# A minibinder for a group II intron maturase-specific domain

The target was a group II intron maturase-specific domain-containing protein from Gammaproteobacteria.

Target sequence: MKRFKTRIKELTRRTTGRSLEQLIQPLKRYLTGWKSYYRLNQWSSLMRGLSRWIRRRLRSILWKQWKTGSKRYKELRSRGISKALAAQTVGSCHKQWRISYSPALNIALPNRLFTGLGLPELQAGDD

Starting design: SEAEALILFLELVDLAFRASLLRQAGDDANSRRLIGRLRALFQEAERSGAFEMLFGGDDEDEDDKTDDDRRDERNFLDAVRFMREVIQQ

All structures and binding outcomes here were predicted by computer, and none was measured.

## Around target W43

Introduced into the starting design, F17N produced a large loss in predicted binding. On binder helix 1, F17 had packed against target W34, W43, L46 and M47, whereas asparagine only grazed target Y37. A small polar side chain probably left this hydrophobic patch uncovered.

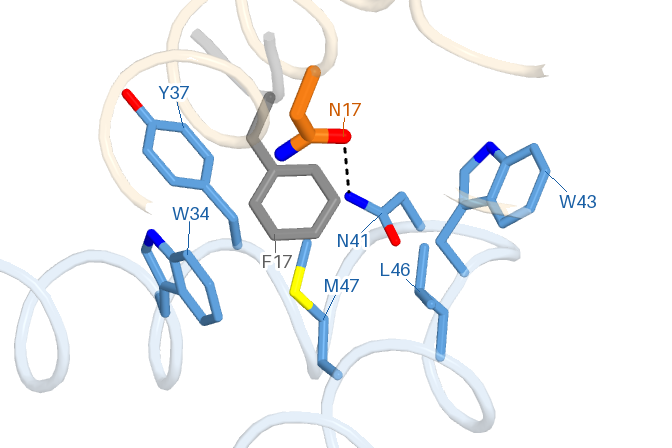
F17N near target W34, Y37, W43, L46 and M47, with the old side chain gray, the new one orange and target residues blue. Only one of the repeated predictions is pictured each time, with dashes for its possible hydrogen bonds; a bond that most other predictions lack is treated as absent in the text.

The predicted affinity conferred by F82P trailed far behind that of the running best, still the starting design. F82 had reached target W43 and L46 from helix 4, and the variant could not be placed reliably. Proline removed the ring and, lacking a backbone NH, may also have disrupted the helix.

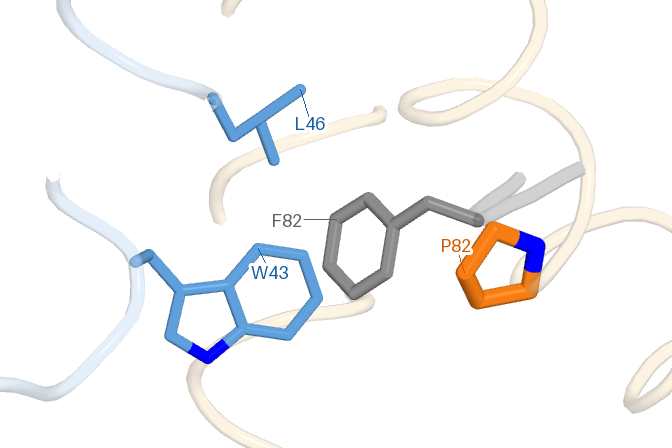
F82P beside target W43 and L46.

## Helix 4, the preceding loop and helix 1

Under D72E, predicted affinity held about steady. The longer acid kept the salt bridge to target R56 and the packing on target W53, but lost its hydrogen bond and packing with target Y101. Those Y101 contacts appeared dispensable. D72 was retained.

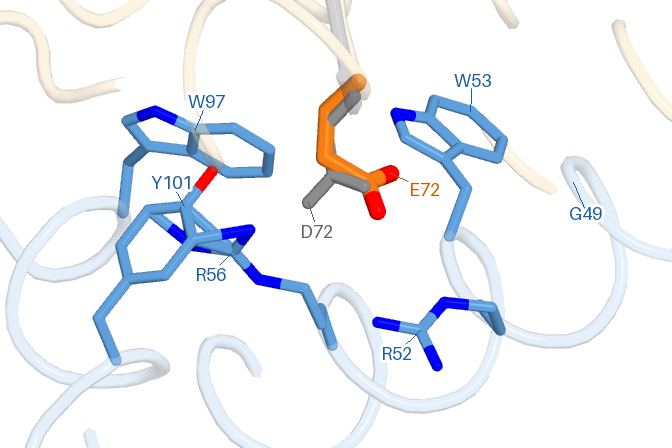
D72E among target R52, W53, R56 and Y101.

In the L10R/D68W variant, the binder's modelled hold on the target was far weaker, with no dependable pose. L10 had nestled among target L27, Y30, W34 and I54, while D68 had rested on target Y101. Burying arginine's charge was a plausible cause, though the bulky tryptophan could have contributed.

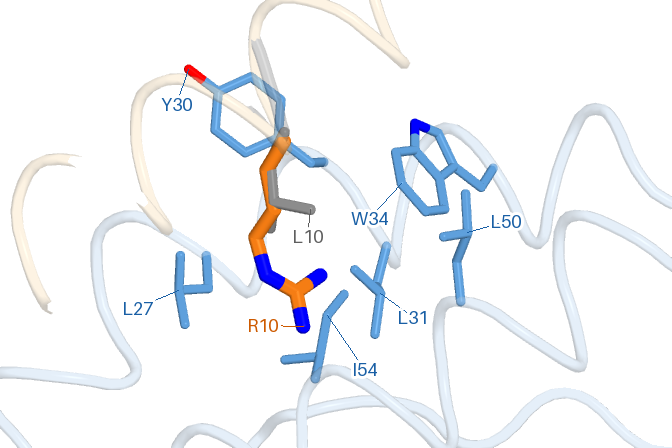
L10R overlaid on the earlier design's pose, near target L27, Y30, W34 and I54.

Note on D59A: predicted binding stayed roughly put. This loop aspartate had only brushed target K95, and alanine made no consistent contact. An acid near a lysine apparently offered little without a firm pairing. The edit was not kept.

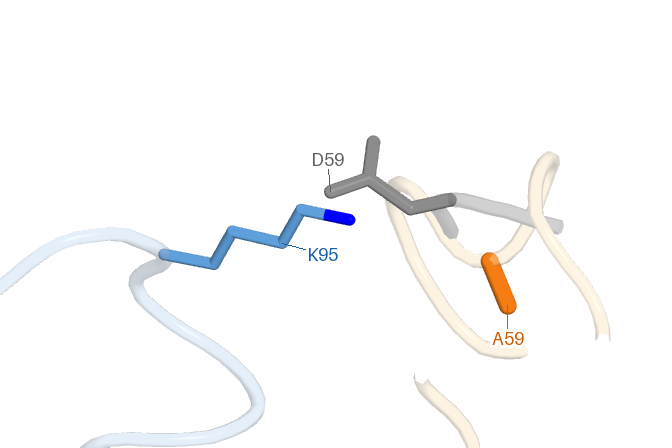
D59A near target K95.

Introduced into the running best, L10Q produced a large loss in predicted binding and left the pose uncertain. This time position 10 changed alone, and to an uncharged residue. The pocket formed by target L27, Y30, W34 and I54 seemed to reject polar groups generally, consistent with the arginine result.

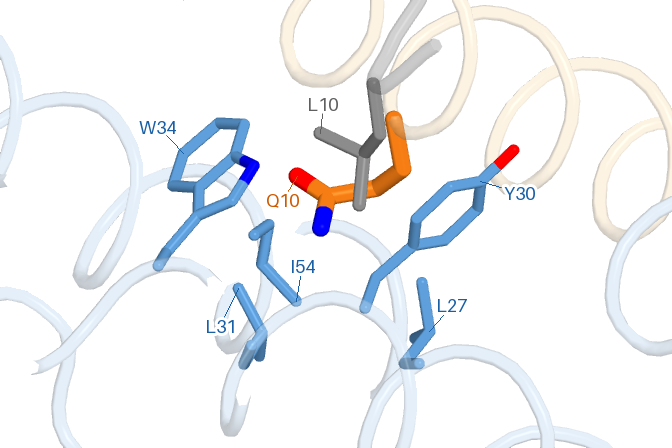
L10Q among target L27, Y30, W34 and I54.

The predicted affinity conferred by E2Y/D14F fell far short of that of the running best, and no reliable complex emerged. E2 had formed salt bridges with target R57 and K64, and D14 had hydrogen-bonded to target W34. Neither ring could reproduce its acid's interactions, but their separate costs were unknown.

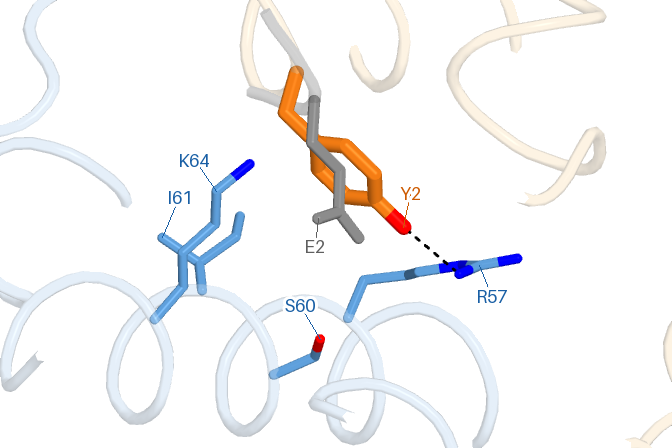
E2Y near target R57, I61 and K64.

Under A79K, predicted affinity went down sharply, and the binder found no settled position. A79, on helix 4, had packed against target L50. A long, charged lysine was probably a poor fit for this close hydrophobic contact.

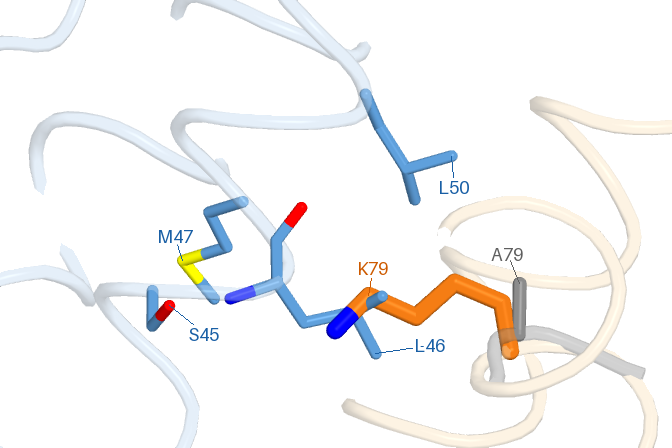
A79K overlaid on the earlier design's pose, near target L46, M47 and L50.

In the E11I/A79W variant, the modelled hold was far weaker, again without a trustworthy pose. Isoleucine could not keep E11's salt bridge to target R29 or its hydrogen bond to target Y30. Tryptophan may also have crowded target L50, where alanine had fitted. Either edit could have been responsible.

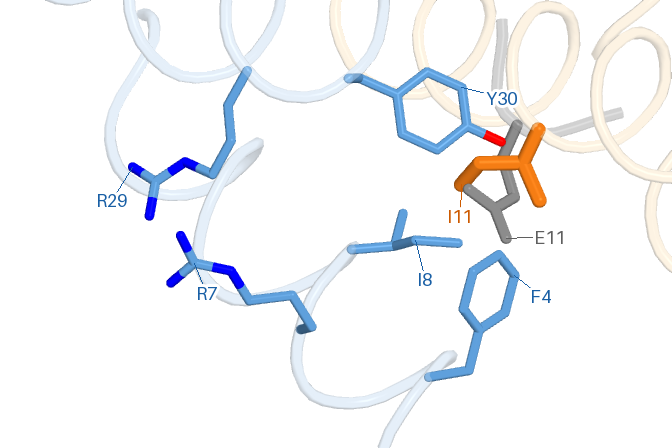
E11I near target R29 and Y30.

## Along helix 1 and across to helix 4

Note on I7E: predicted binding went up. Isoleucine had packed only on target P26. Glutamate kept that contact, added target L27 and formed a salt bridge with target R18. Its carbon chain apparently supplied the packing while its charged tip reached the arginine. Although binder D72 lost some packing, I7E became the running best and was carried into every later design.

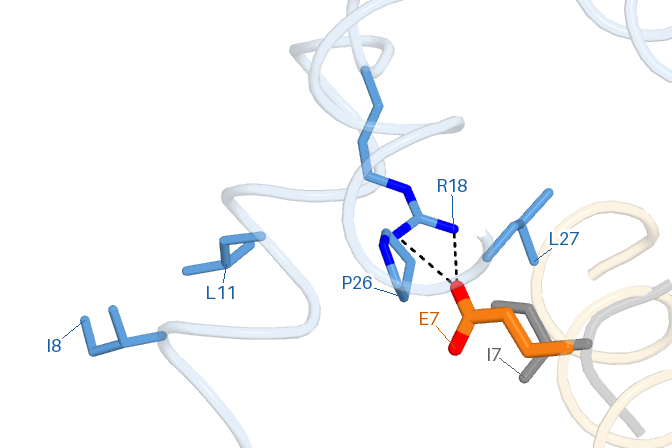
I7E near target R18, P26 and L27.

Introduced into this running best, A79M produced a loss in predicted binding. Methionine packed on target L46 instead of L50. Binder F17 also lost target L46, and binder N75 lost its hydrogen bond to the backbone of target G49. Alongside the lysine and tryptophan results, this suggested that even a flexible hydrophobic residue was too large here.

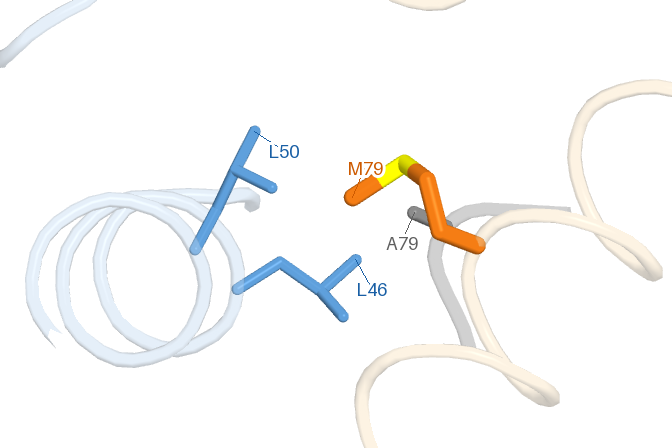
A79M beside target L46 and L50.

The predicted affinity conferred by F9L/F17Y was far below that of the running best, with no convincing pose. F9 had packed on target L50 and W53, and F17 on target W34, Y37, W43, L46 and M47. Leucine offered less surface, and tyrosine brought a hydroxyl into a largely nonpolar patch. Either conservative change might have spoiled the fit.

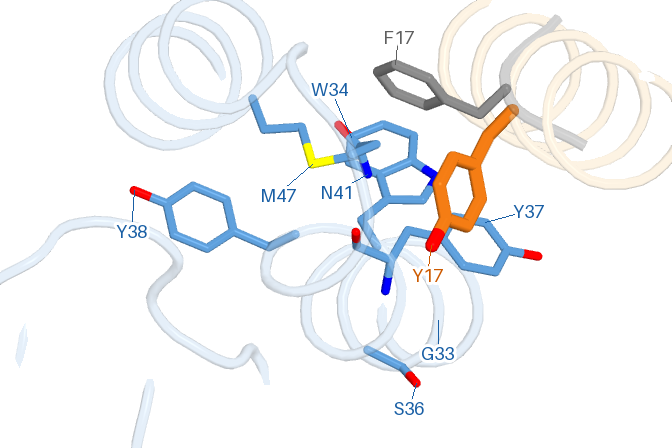
F17Y overlaid on the earlier design's pose, near target W34, Y37 and M47.

Under F9Y/E11R, predicted affinity dropped steeply, and the pose became unreliable. Tyrosine added a polar group where F9 had met target L50 and W53. E11 by then packed only on target Y30, but reversing its charge could have repelled this arginine-rich target. The two effects could not be separated.

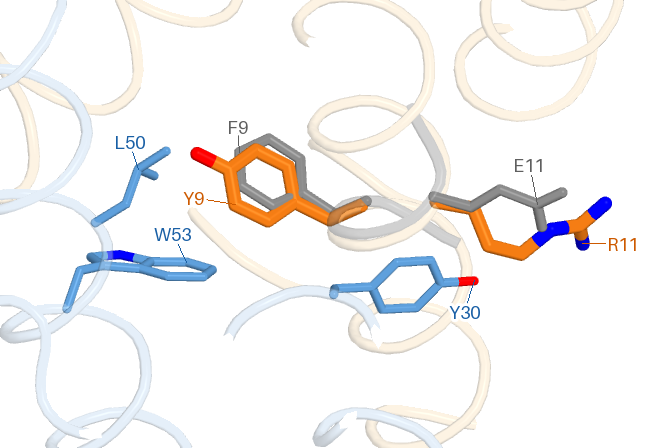
F9Y/E11R overlaid on the earlier design's pose, near target Y30, L50 and W53.

In the D14Y/F76L variant, the modelled hold was much weaker. Y14 still packed on target Y30 and W34 and added target G33 and Y37, but lost aspartate's hydrogen bond to W34. L76 still touched target W53, as F76 had, while binder F82 lost target L46. Wider contact at position 14 did not rescue the pair, and neither edit could be singled out.

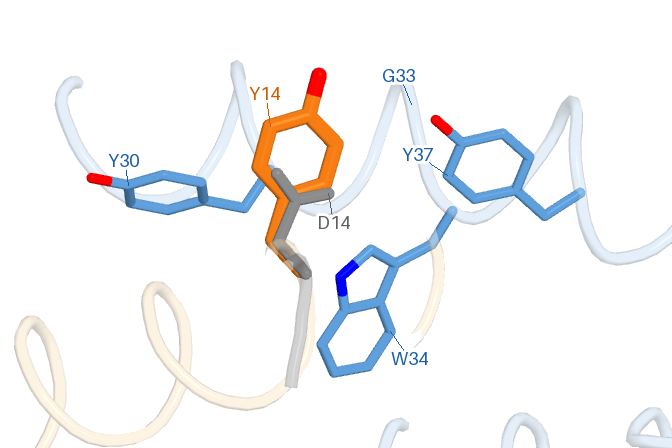
D14Y among target Y30, G33, W34 and Y37.

Note on L6A/D69E: predicted binding went far down. L6 had packed on target L27, W53, R57 and L58, of which alanine kept only W53. The longer acid at 69 traded a salt bridge with target R56 for one with target R98 and packed on target Y101. Binder D14 lost its hydrogen bond to target W34. A cavity at position 6 was a likely but unisolated cause.

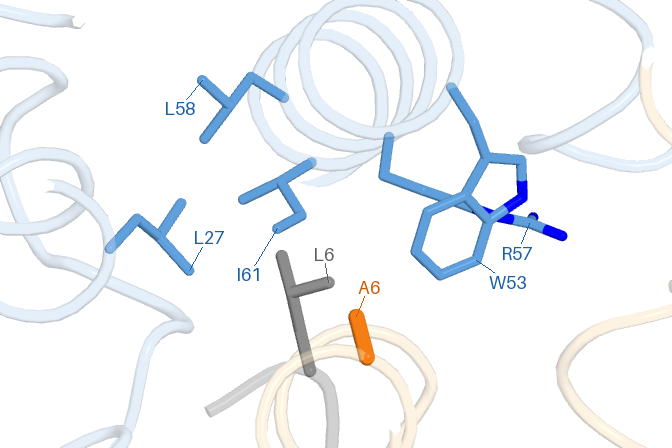
L6A near target L27, W53, R57 and L58.

## Around target W53 and R56

Introduced into the running best, D72S/N75D produced a gain in predicted binding. D72 had formed salt bridges with target R52 and R56, whereas serine hydrogen-bonded to R56 and packed on target W97. D75 lost asparagine's backbone hydrogen bond to target G49 but kept the packing and took over the R52 salt bridge. Binder D68 also gained a backbone hydrogen bond to target R56. Moving the charge one helical turn may have served both arginines better. The edits shared the credit and joined I7E in the running best.

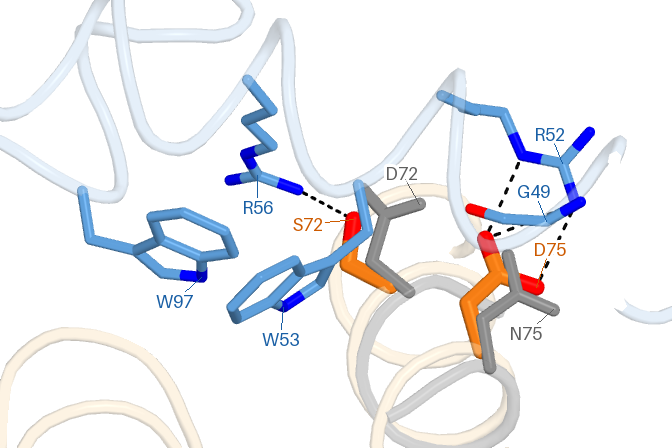
D72S/N75D near target G49, R52, R56 and W97.

The predicted affinity conferred by F76I trailed that of the new running best. Isoleucine still packed on target W53, but binder L54 and D68 lost their backbone hydrogen bonds to target R57 and R56, respectively, and contacts gained elsewhere did not compensate. As with leucine earlier, an aliphatic side chain may have supported this region less well than a flat ring.

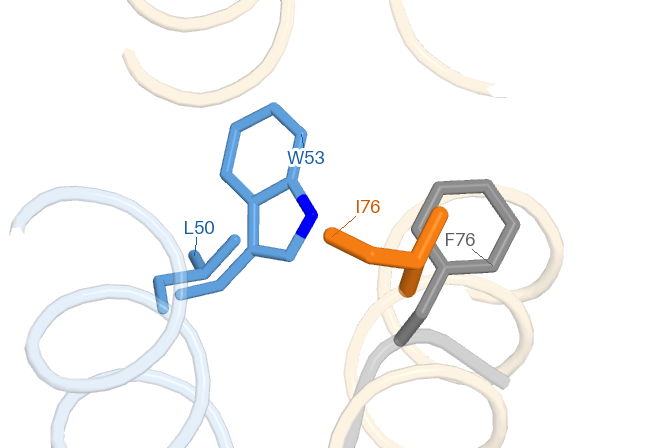
F76I near target L50 and W53.

Under D64E/D68A, predicted affinity was about level. The loop residue at 64 lost its backbone hydrogen bond to target R98 and merely skimmed target Q96. A68 lost the hydrogen bond to target Y101 but kept the packing there and the backbone hydrogen bond to target R56. Neither aspartate seemed essential, though the edits were not kept.

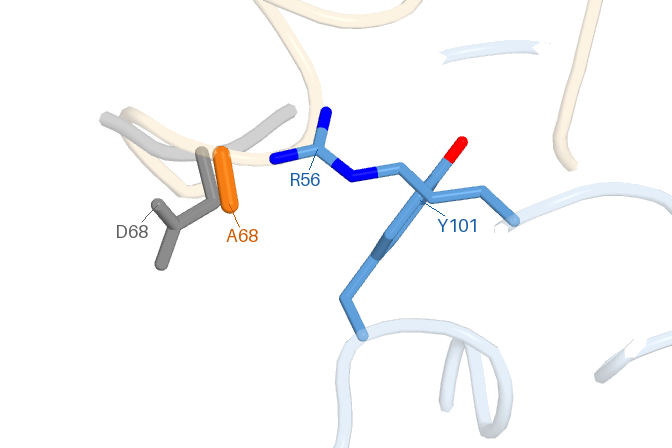
D68A beside target R56 and Y101.

In the F9E variant, the modelled hold was far weaker, and no pose was credible. F9 had by then packed only on target W53, yet replacing it alone was enough to unsettle the complex. Unlike position 7, this site probably needed a hydrophobic ring and offered an acid no useful partner.

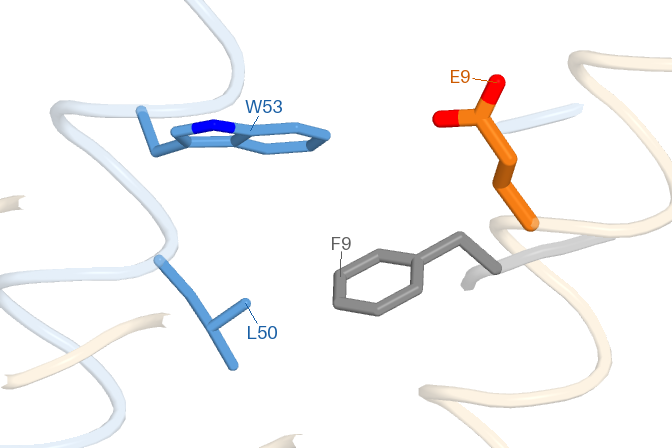
F9E overlaid on the earlier design's pose, near target L50 and W53.

## The interface as a whole

The best design overall carried I7E/D72S/N75D. It had a confidently modelled interface and was predicted to bind far better than the starting design.

Final design: SEAEALELFLELVDLAFRASLLRQAGDDANSRRLIGRLRALFQEAERSGAFEMLFGGDDEDEDDKTDDDRRSERDFLDAVRFMREVIQQ

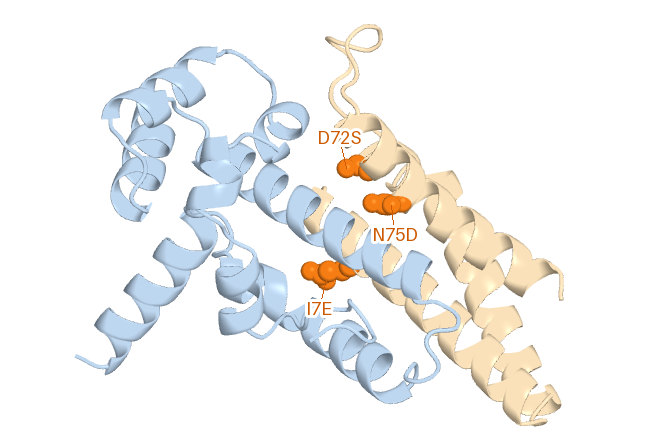
The whole final complex, with the target pale blue, the binder pale orange and side chains that differ from the start as orange spheres.

The predictions favored a closely fitted hydrophobic core. On binder helix 1, that meant leucine at 10 in the pocket of target L27, Y30, W34 and I54, phenylalanine at 9 against target W53, and phenylalanine at 17 against target W34, W43, L46 and M47. On helix 4, they favored phenylalanine at 76 against target W53 and a small alanine at 79 against target L50. Binder L6 and F82 also appeared worth keeping, although L6 was changed only in a pair and F82 only to proline.

Around that core, the predictions favored polar residues that reached the target's arginines: glutamate at 7 for target R18, and serine at 72 together with aspartate at 75 for target R56 and R52. Keeping the binder's acids at 2, 11 and 14 was supported only by paired edits, while positions 59, 64 and 68 tolerated modest changes. The predictions disfavored polar or charged side chains in the core, added bulk at 79, loss of the aromatic rings and proline within helix 4.